# Editing a minibinder against a FlgO domain-containing protein

The target was a FlgO domain-containing protein from Pseudomonadota.

Target sequence: MKRWIALAIAVMVSGSLQAADKEAGAVQITNPELLSALQNPKAAQTAERSPLAFENGSSAKNCAEYSDLLAKSQLVESTRNFEIRSEYLLCDSIRLVADKPFVAGKASTAGRLAKTLYDKLDLRSFPSSLRNRADDKQHTLKRLLPGTAQSKGNAVQVETPDQFFRLEVVGIIDQGKGKKQDLIVWVTDELKNGTYRGYNNIVVHPPRSSAGLYTVSASPR

Starting binder sequence: MSEEILEKLLEVAEKAKQGEVLSIPKKVMDEILEEFGEEVLEKLVRIMNAYQRSKNIEELRRKLEEV

Co-folded model of the target and the binder:
């Protein structure tokens, strides 16, 4: 007599690959948290984050609440709250790339670009603790911070007794055939002996030539 | 608030007006914390950071004097 055959459950590989990124303009995502958020955008909007306080007495706990409260109120501007706000740069980057196709990028590629920005990002082109010290002769991290640069995955950082400065390449924007790539960068800029904390989501443009400087876009979307 | 601390905070604001980022030195923060406590320190930090956006020195002085 026949015995019951055990039902074999095929384990399907989850995740349909979207073939939308063969075209020019795909963004290579080089931060793992940002990549995960873009792969599951509804969950990303509600994912719990550290509470971010606003002057109207409310707190944001996710990207959706953060965006809503920014339209209604101001952040509480304590040093601690600004440090918490750095977790919400992810939300700004999601908004920046939400209407673009994306793919996973390589951390090693982003790391080389971050090292290039250490040498070639024009610090006169965006607000930071270093902007007022920059001039026509000295205007890169390499020239202005006397510490040792450290490569850390997709980022470069400099730490001195007085400050910490980090550039993390989180996205590489393909501008199309024959065009240079823009970079989505998270800037961490902290003065250790004072209250200043700067956390910025910036878009940098490559130079036209290998000898030129990277400069910040005036309008990240 | 003491005149000494008010003067130090207005010096920070003047440097910020001239293009430096607004940063209250740790020594000044420690003086405020020791004399007035953490709640007052947090309030002064918030007032100073708001000045960075508004650039209104008369409003800043008024708000600092109210603390």
């Amino acid at each position: 007599m026949k015995r019951w055959i055990a039902l074999a459950i095929a384990v399907m590989v989850s995740g349909s690959l979207q073939a939308a990124d063969k075209e020019a303009g795909a963004v290579q995502i080089t931060n793992p948290e940002l990549l995960s958020a873009l792969q599951n955008p509804k969950a990303a909007q509600t994912a719990e984050r550290s509470p971010l306080a606003f002057e109207n007495g409310s707190s944001a706990k996710n990207c959706a609440e953060y965006s809503d409260l920014l339209a209604k109120s101001q952040l509480v501007e304590s040093t601690r709250n600004f440090e918490i706000r750095s977790e919400y740069l992810l939300c700004d980057s999601i908004r920046l790339v939400a209407d673009k196709p994306f793919v996973a990028g390589k951390a090693s590629t982003a790391g080389r670009l971050a090292k290039t920005l250490y040498d070639k990002l024009d610090l006169r082109s965006f607000p930071s603790s270093l902007r007022n010290r920059a001039d026509d002769k000295q205007h890169t991290l390499k020239r202005l911070l006397p510490g040792t640069a450290q490569s850390k995955g997709n980022a470069v950082q400099v730490e001195t007794p007085d400050q910490f400065f980090r550039l993390e390449v989180v996205g590489i924007i393909d501008q199309g055939k024959g065009k240079k790539q823009d970079l989505i960068v998270w800037v961490t800029d902290e003065l250790k002996n004072g209250t200043y904390r700067g956390y910025n989501n910036i878009v940098v443009h490559p130079p036209r030539s290998s000898a030129g400087l990277y400069t910040v876009s005036a309008s990240p979307r | 608030m003491s005149e000494e601390i008010l003067e130090k905070l207005l010096e920070v604001a003047e440097k910020a007006k001239q293009g430096e980022v607004l940063s209250i030195p740790k020594k000044v923060m420690d003086e405020i914390l020791e004399e007035f406590g953490e709640e007052v320190l947090e309030k002064l930090v918030r007032i100073m950071n708001a000045y960075q956006r508004s650039k209104n020195i008369e409003e800043l002085r008024r708000k600092l004097e109210e603390v």

All structures and binding effects here came from computation rather than experiment.

## Trial 1: S23K and K26Y

In the starting design, the first reference, binder Ser23 hydrogen-bonded to the backbone of target Thr195 and Tyr196, while binder Lys26 paired backbones with target Asn193. Think of S23K with K26Y as a predicted downgrade to binding.

The binder docked differently, with Lys23 forming a salt bridge to target Glu87 and Tyr26 lying against target Ser50, Pro51 and Ile84. These contacts apparently could not replace the original hydrogen bonds.

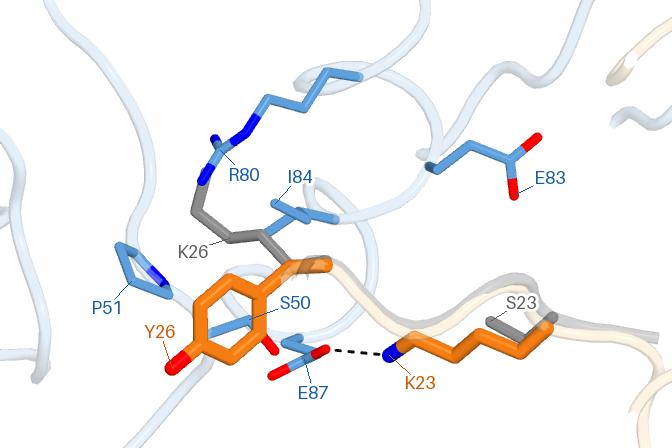
S23K and K26Y near target Ser50, Pro51, Ile84 and Glu87, with the old binder overlaid on the new pose (old side chains gray, new orange, target blue). In every panel, a dashed line is a polar contact in that particular model; the description keeps to bonds found in a majority of the models.

## Trial 2: I24V and N49W

Binder Ile24 rested on target Thr195, and binder Asn49 hydrogen-bonded to the backbone of target Glu77. In the predictions, this variant looked like a far worse binder than the reference.

Val24 kept its backbone hydrogen bonds to Thr195 but lost the packing. Trp49 touched target Glu77, Phe82 and Tyr196 without the hydrogen bond, and binder Arg46 left target Val76. Added bulk probably compensated poorly for a precise fit.

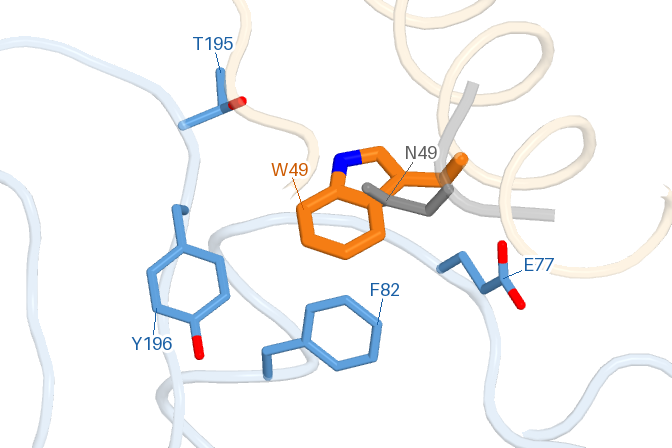
N49W beside target Glu77, Phe82, Thr195 and Tyr196.

## Trial 3: G19P and R46F

Binder Gly19 grazed target Asn132. Arg46, on the binder's third helix, formed a salt bridge with target Glu55 and lay along Val76, Glu77 and Ser78. With both edits, binding was expected to fall far below the reference.

No reliable binding arrangement emerged. Phenylalanine cannot form a salt bridge, and proline may have strained the loop.

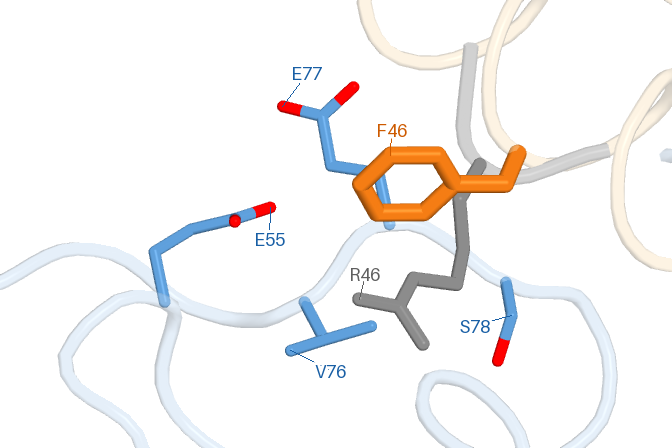
R46F with target Glu55, Val76, Glu77 and Ser78.

## Trial 4: V21W and M29H

Val21, in the binder's loop, nestled against target Ser129 and Tyr196, while Met29, on its second helix, touched target Thr195. Think of this pair as a large downgrade to modelled binding.

The binder could not be placed with confidence. Tryptophan may have been too large for valine's site, though its effect was not separated from the histidine's.

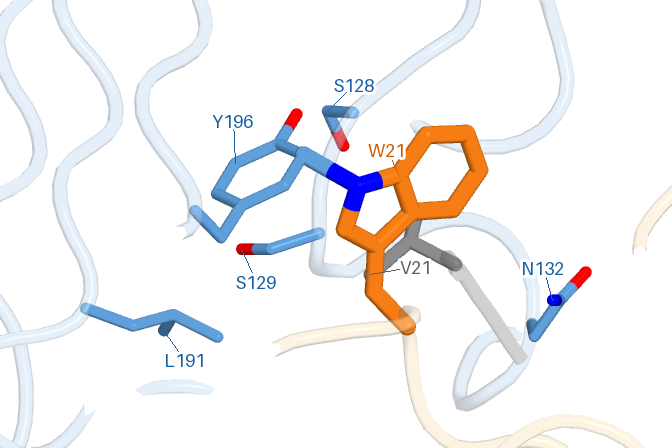
V21W with target Ser129, Leu191 and Tyr196.

## Trial 5: S23N and M29E

Binder Ser23 leaned on target Tyr196 besides bonding to the target backbone, and binder Met29 met target Thr195. This variant looked like a better predicted binder and became the reference.

Asn23 preserved the hydrogen bonds and Tyr196 contact while also reaching target Leu191 and Gly194. Glu29 still touched Thr195. The broader fit of asparagine plausibly helped, but neither edit was tested alone.

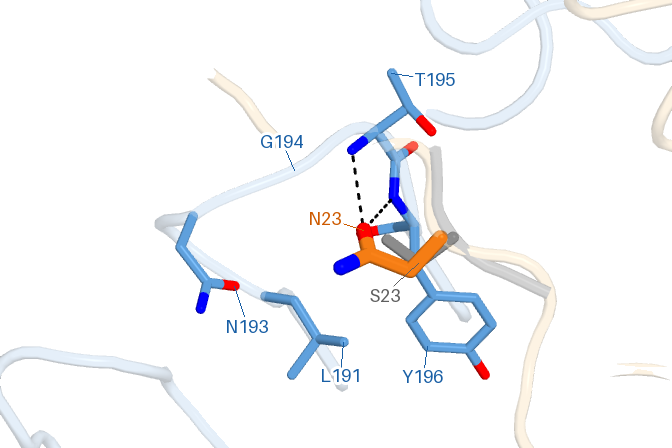
S23N among target Leu191, Gly194, Thr195 and Tyr196.

## Trial 6: V21S and R46K

Binder Val21 contacted target Ser129 and Tyr196, while binder Arg46 engaged target Glu55, Val76 and Ser78. Once both were replaced, binding was expected to drop sharply relative to the reference.

Ser21 retained only Tyr196, Lys46 retained only the Glu55 salt bridge, and binder Glu42 lost target Ser78. Conserving charge apparently did not offset the lost packing.

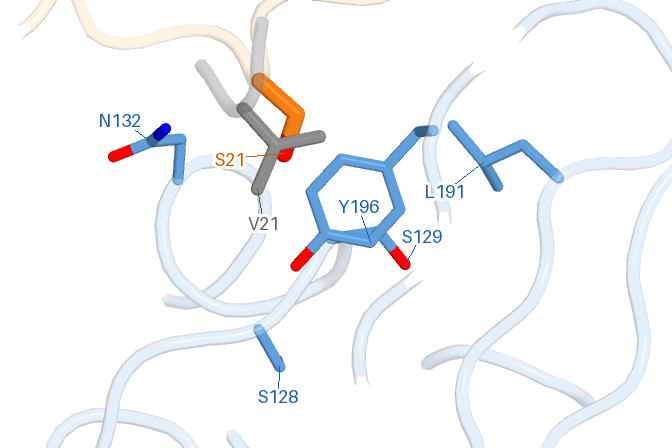
V21S with target Ser129, Leu191 and Tyr196.

## Trial 7: G19H and L22E

In the binder's loop, Gly19 lightly touched target Asn132, and Leu22 brushed target Thr195 and Tyr196. Think of these edits as a major predicted downgrade to binding.

The docking was uncertain. Losing glycine's flexibility or putting a charge in place of leucine might have distorted the loop.

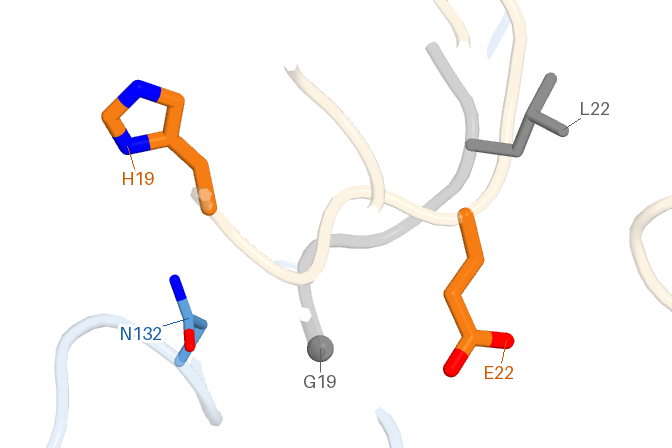
G19H and L22E overlaid on the earlier pose, with target Asn132.

## Trial 8: E20H and P25L

Binder Glu20 rested against target Asn132, while binder Pro25 skimmed target Asn193 and Gly194. Computationally, the variant looked like a much weaker binder than the reference.

There was no dependable pose to interpret. Proline restricts the backbone, so its removal possibly loosened the neighboring hydrogen-bonding residues.

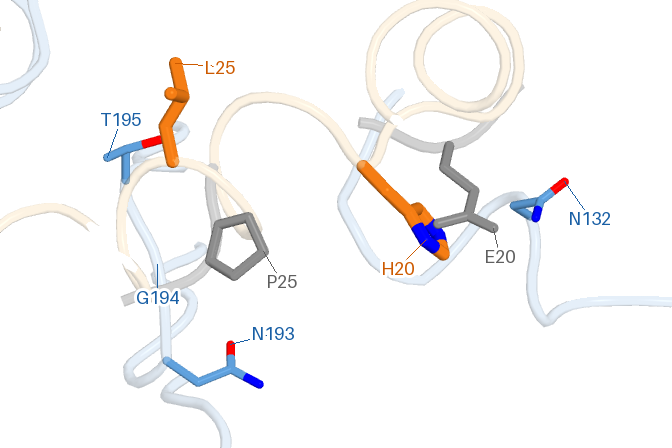
E20H and P25L overlaid on the earlier pose, with target Asn132, Asn193 and Gly194.

## Trial 9: V21K and N23S

Binder Val21 sat against target Ser129 and Tyr196, and binder Asn23 spanned target Leu191 and Gly194 through Tyr196. With these substitutions, binding was expected to decrease greatly from the reference.

No convincing placement was found. Serine had been tolerated at position 23 in the starting design, so suspicion fell on Lys21, whose charge would be costly to bury.

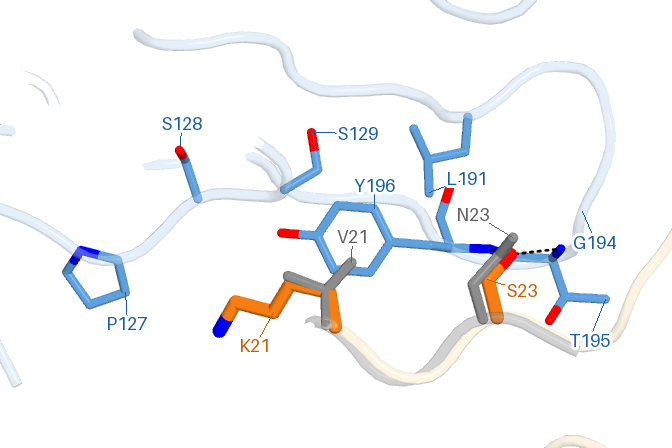
V21K and N23S with target Ser129, Leu191, Thr195 and Tyr196.

## Trial 10: V21A and L22F

Binder Val21 covered target Ser129 and Tyr196, whereas its neighbor Leu22 hardly reached the target. Think of V21A with L22F as a steep downgrade to computed binding.

The pose was again unresolved. Alanine may have supplied too little surface, or phenylalanine may have crowded the loop.

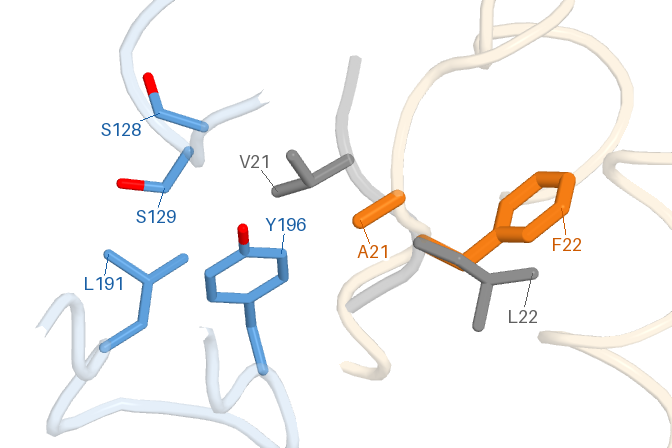
V21A and L22F with target Ser128, Ser129, Leu191 and Tyr196.

## Trial 11: V21L and V45N

Binder Val21 touched target Ser129 and Tyr196, and Val45, on the binder's third helix, lay at the fringe of target Glu77, Ser78, Thr79 and Thr195. The modelled variant looked like a far poorer binder than the reference.

Leu21 added target Leu191, and Asn45 touched Ser78 and hydrogen-bonded to Thr79, although binder Arg46 lost Ser78. These contacts did not readily explain the decline. Stripping water from the polar asparagine may have cost more than its bonds returned.

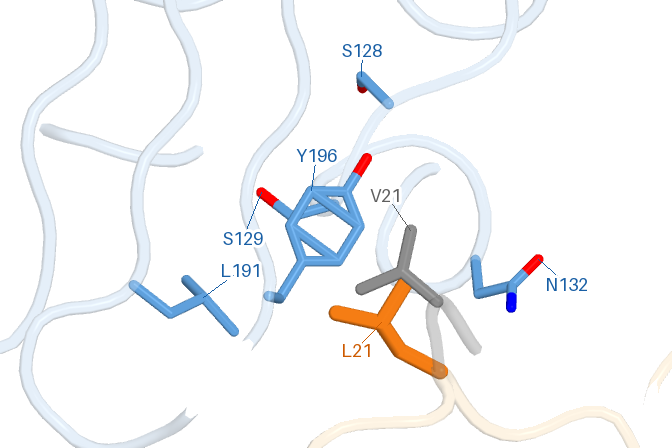
V21L beside target Ser129, Leu191 and Tyr196.

## Trial 12: Q18H and V21L

Gln18, on the binder's first helix, just reached target Asn132, while binder Val21 met target Ser129 and Tyr196. With this pair, binding was expected to stay about level with the reference, which was retained.

His18 made no lasting contact, and Leu21 exchanged Ser129 for target Phe82. Binder Glu42 gained target Arg80 and binder Val45 gained target Thr195, while binder Arg46 lost target Ser78. Leucine thus seemed tolerable, pointing to V45N as the likelier problem in the previous trial.

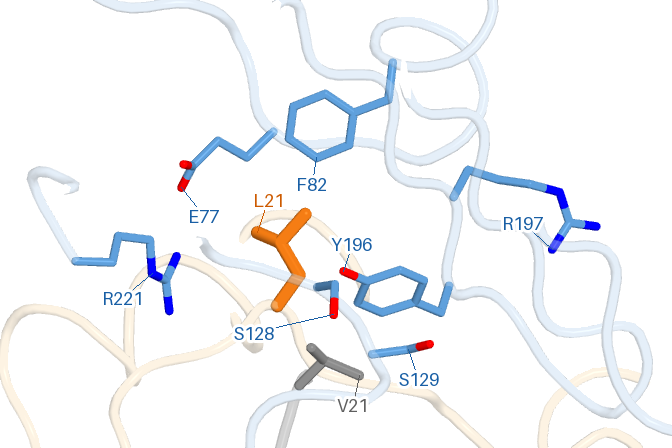
V21L with target Phe82, Ser129 and Tyr196.

## Trial 13: I24N and K26H

Binder Ile24 and Lys26 paired their backbones with target Thr195 and Asn193, respectively, and also packed against them. Think of these replacements as a severe predicted downgrade to binding.

No trustworthy pose resulted. Both new residues could still offer backbone hydrogen bonds, so the original side chains perhaps helped hold that backbone in position.

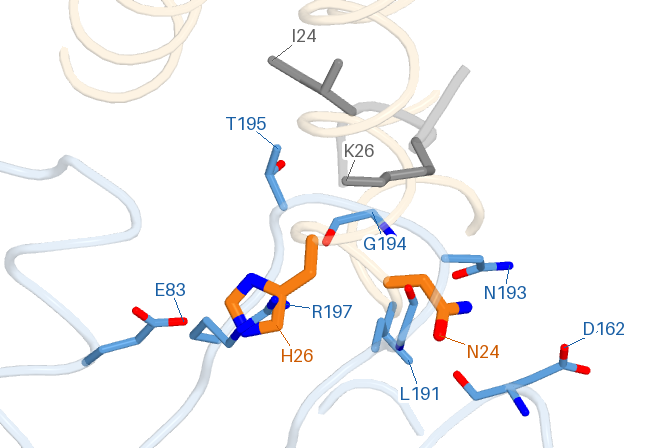
I24N and K26H overlaid on the earlier pose, with target Asn193, Gly194 and Thr195.

## Trial 14: K27E and Q52L

Neither Lys27, on the binder's second helix, nor Gln52, on its third, touched the target consistently. This variant looked like a stronger predicted binder and became the reference.

Glu27 and Leu52 made no lasting target contact either. However, binder Glu42 gained hydrogen bonds to the backbone of target Thr79 and Arg80, while binder Arg46 lost target Ser78. The benefit was presumably indirect, perhaps through charge balance or helix stability, and could not be assigned to either edit.

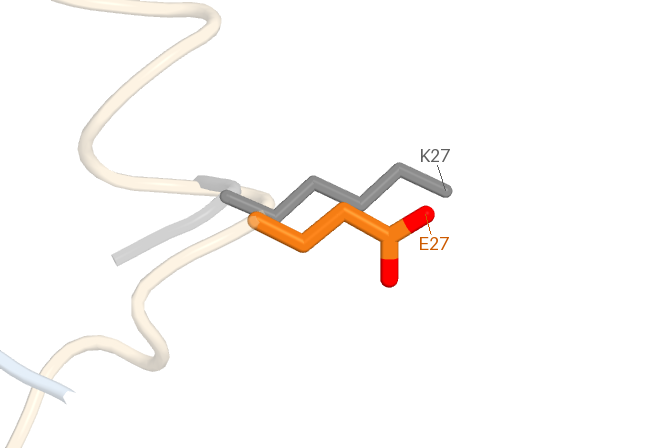
K27E, with no target residue near enough to draw.

## Trial 15: E42Q and R46K

Binder Glu42 hydrogen-bonded to target Ser78 and the backbone of Thr79 and Arg80, while binder Arg46 engaged target Glu55 and Val76. Once both were changed, binding was expected to decrease relative to the reference.

Gln42 kept the backbone bonds but lost Ser78. Lys46 kept its salt bridge and Val76 contact and added Ser78. Neutral glutamine may have accepted hydrogen bonds less strongly, or lysine may have imperfectly replaced arginine's broad, flat tip.

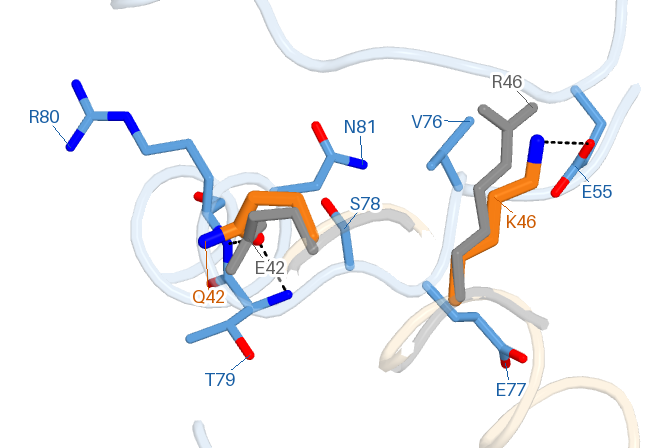
E42Q and R46K with target Glu55, Val76, Ser78, Thr79 and Arg80.

## The resulting design

The best predicted binder came from trial 14 and carried S23N, K27E, M29E and Q52L.

Final sequence: MSEEILEKLLEVAEKAKQGEVLNIPKEVEDEILEEFGEEVLEKLVRIMNAYLRSKNIEELRRKLEEV

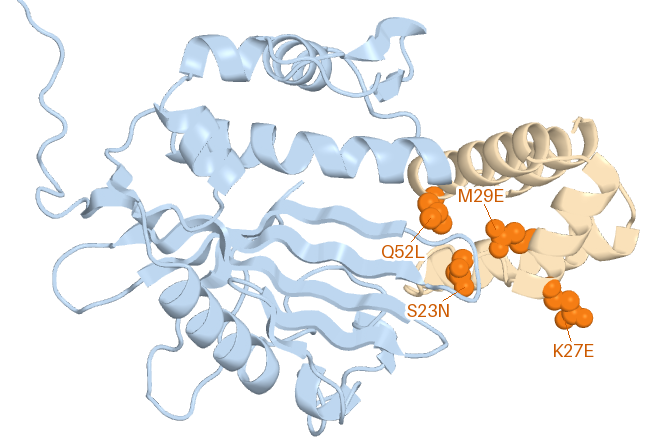
The final complex, with the target pale blue, the binder pale orange and side chains changed from the start as orange spheres.

## What the predictions favored

The predictions favored a binder loop running along target Asn193 through Tyr196, anchored by the backbones of binder Ile24 and Lys26. Binder position 23 suited a compact hydrogen-bonding side chain, asparagine in the best design, and position 21 suited a medium aliphatic one, valine or leucine, against target Tyr196.

On the binder's third helix, they favored Glu42 against target Ser78 through Arg80, nonpolar Val45, Arg46 opposite target Glu55, and Asn49 at the backbone of target Glu77. Binder Glu38 and Arg53, never edited, formed salt bridges with target Arg80 and Glu77, respectively.

They disfavored very small, polar or bulky residues at binder position 21, replacements for Arg46, and changes to lightly contacting loop residues such as Gly19, Leu22 and Pro25. Because every edit came paired with another, each single-position preference remained an inference.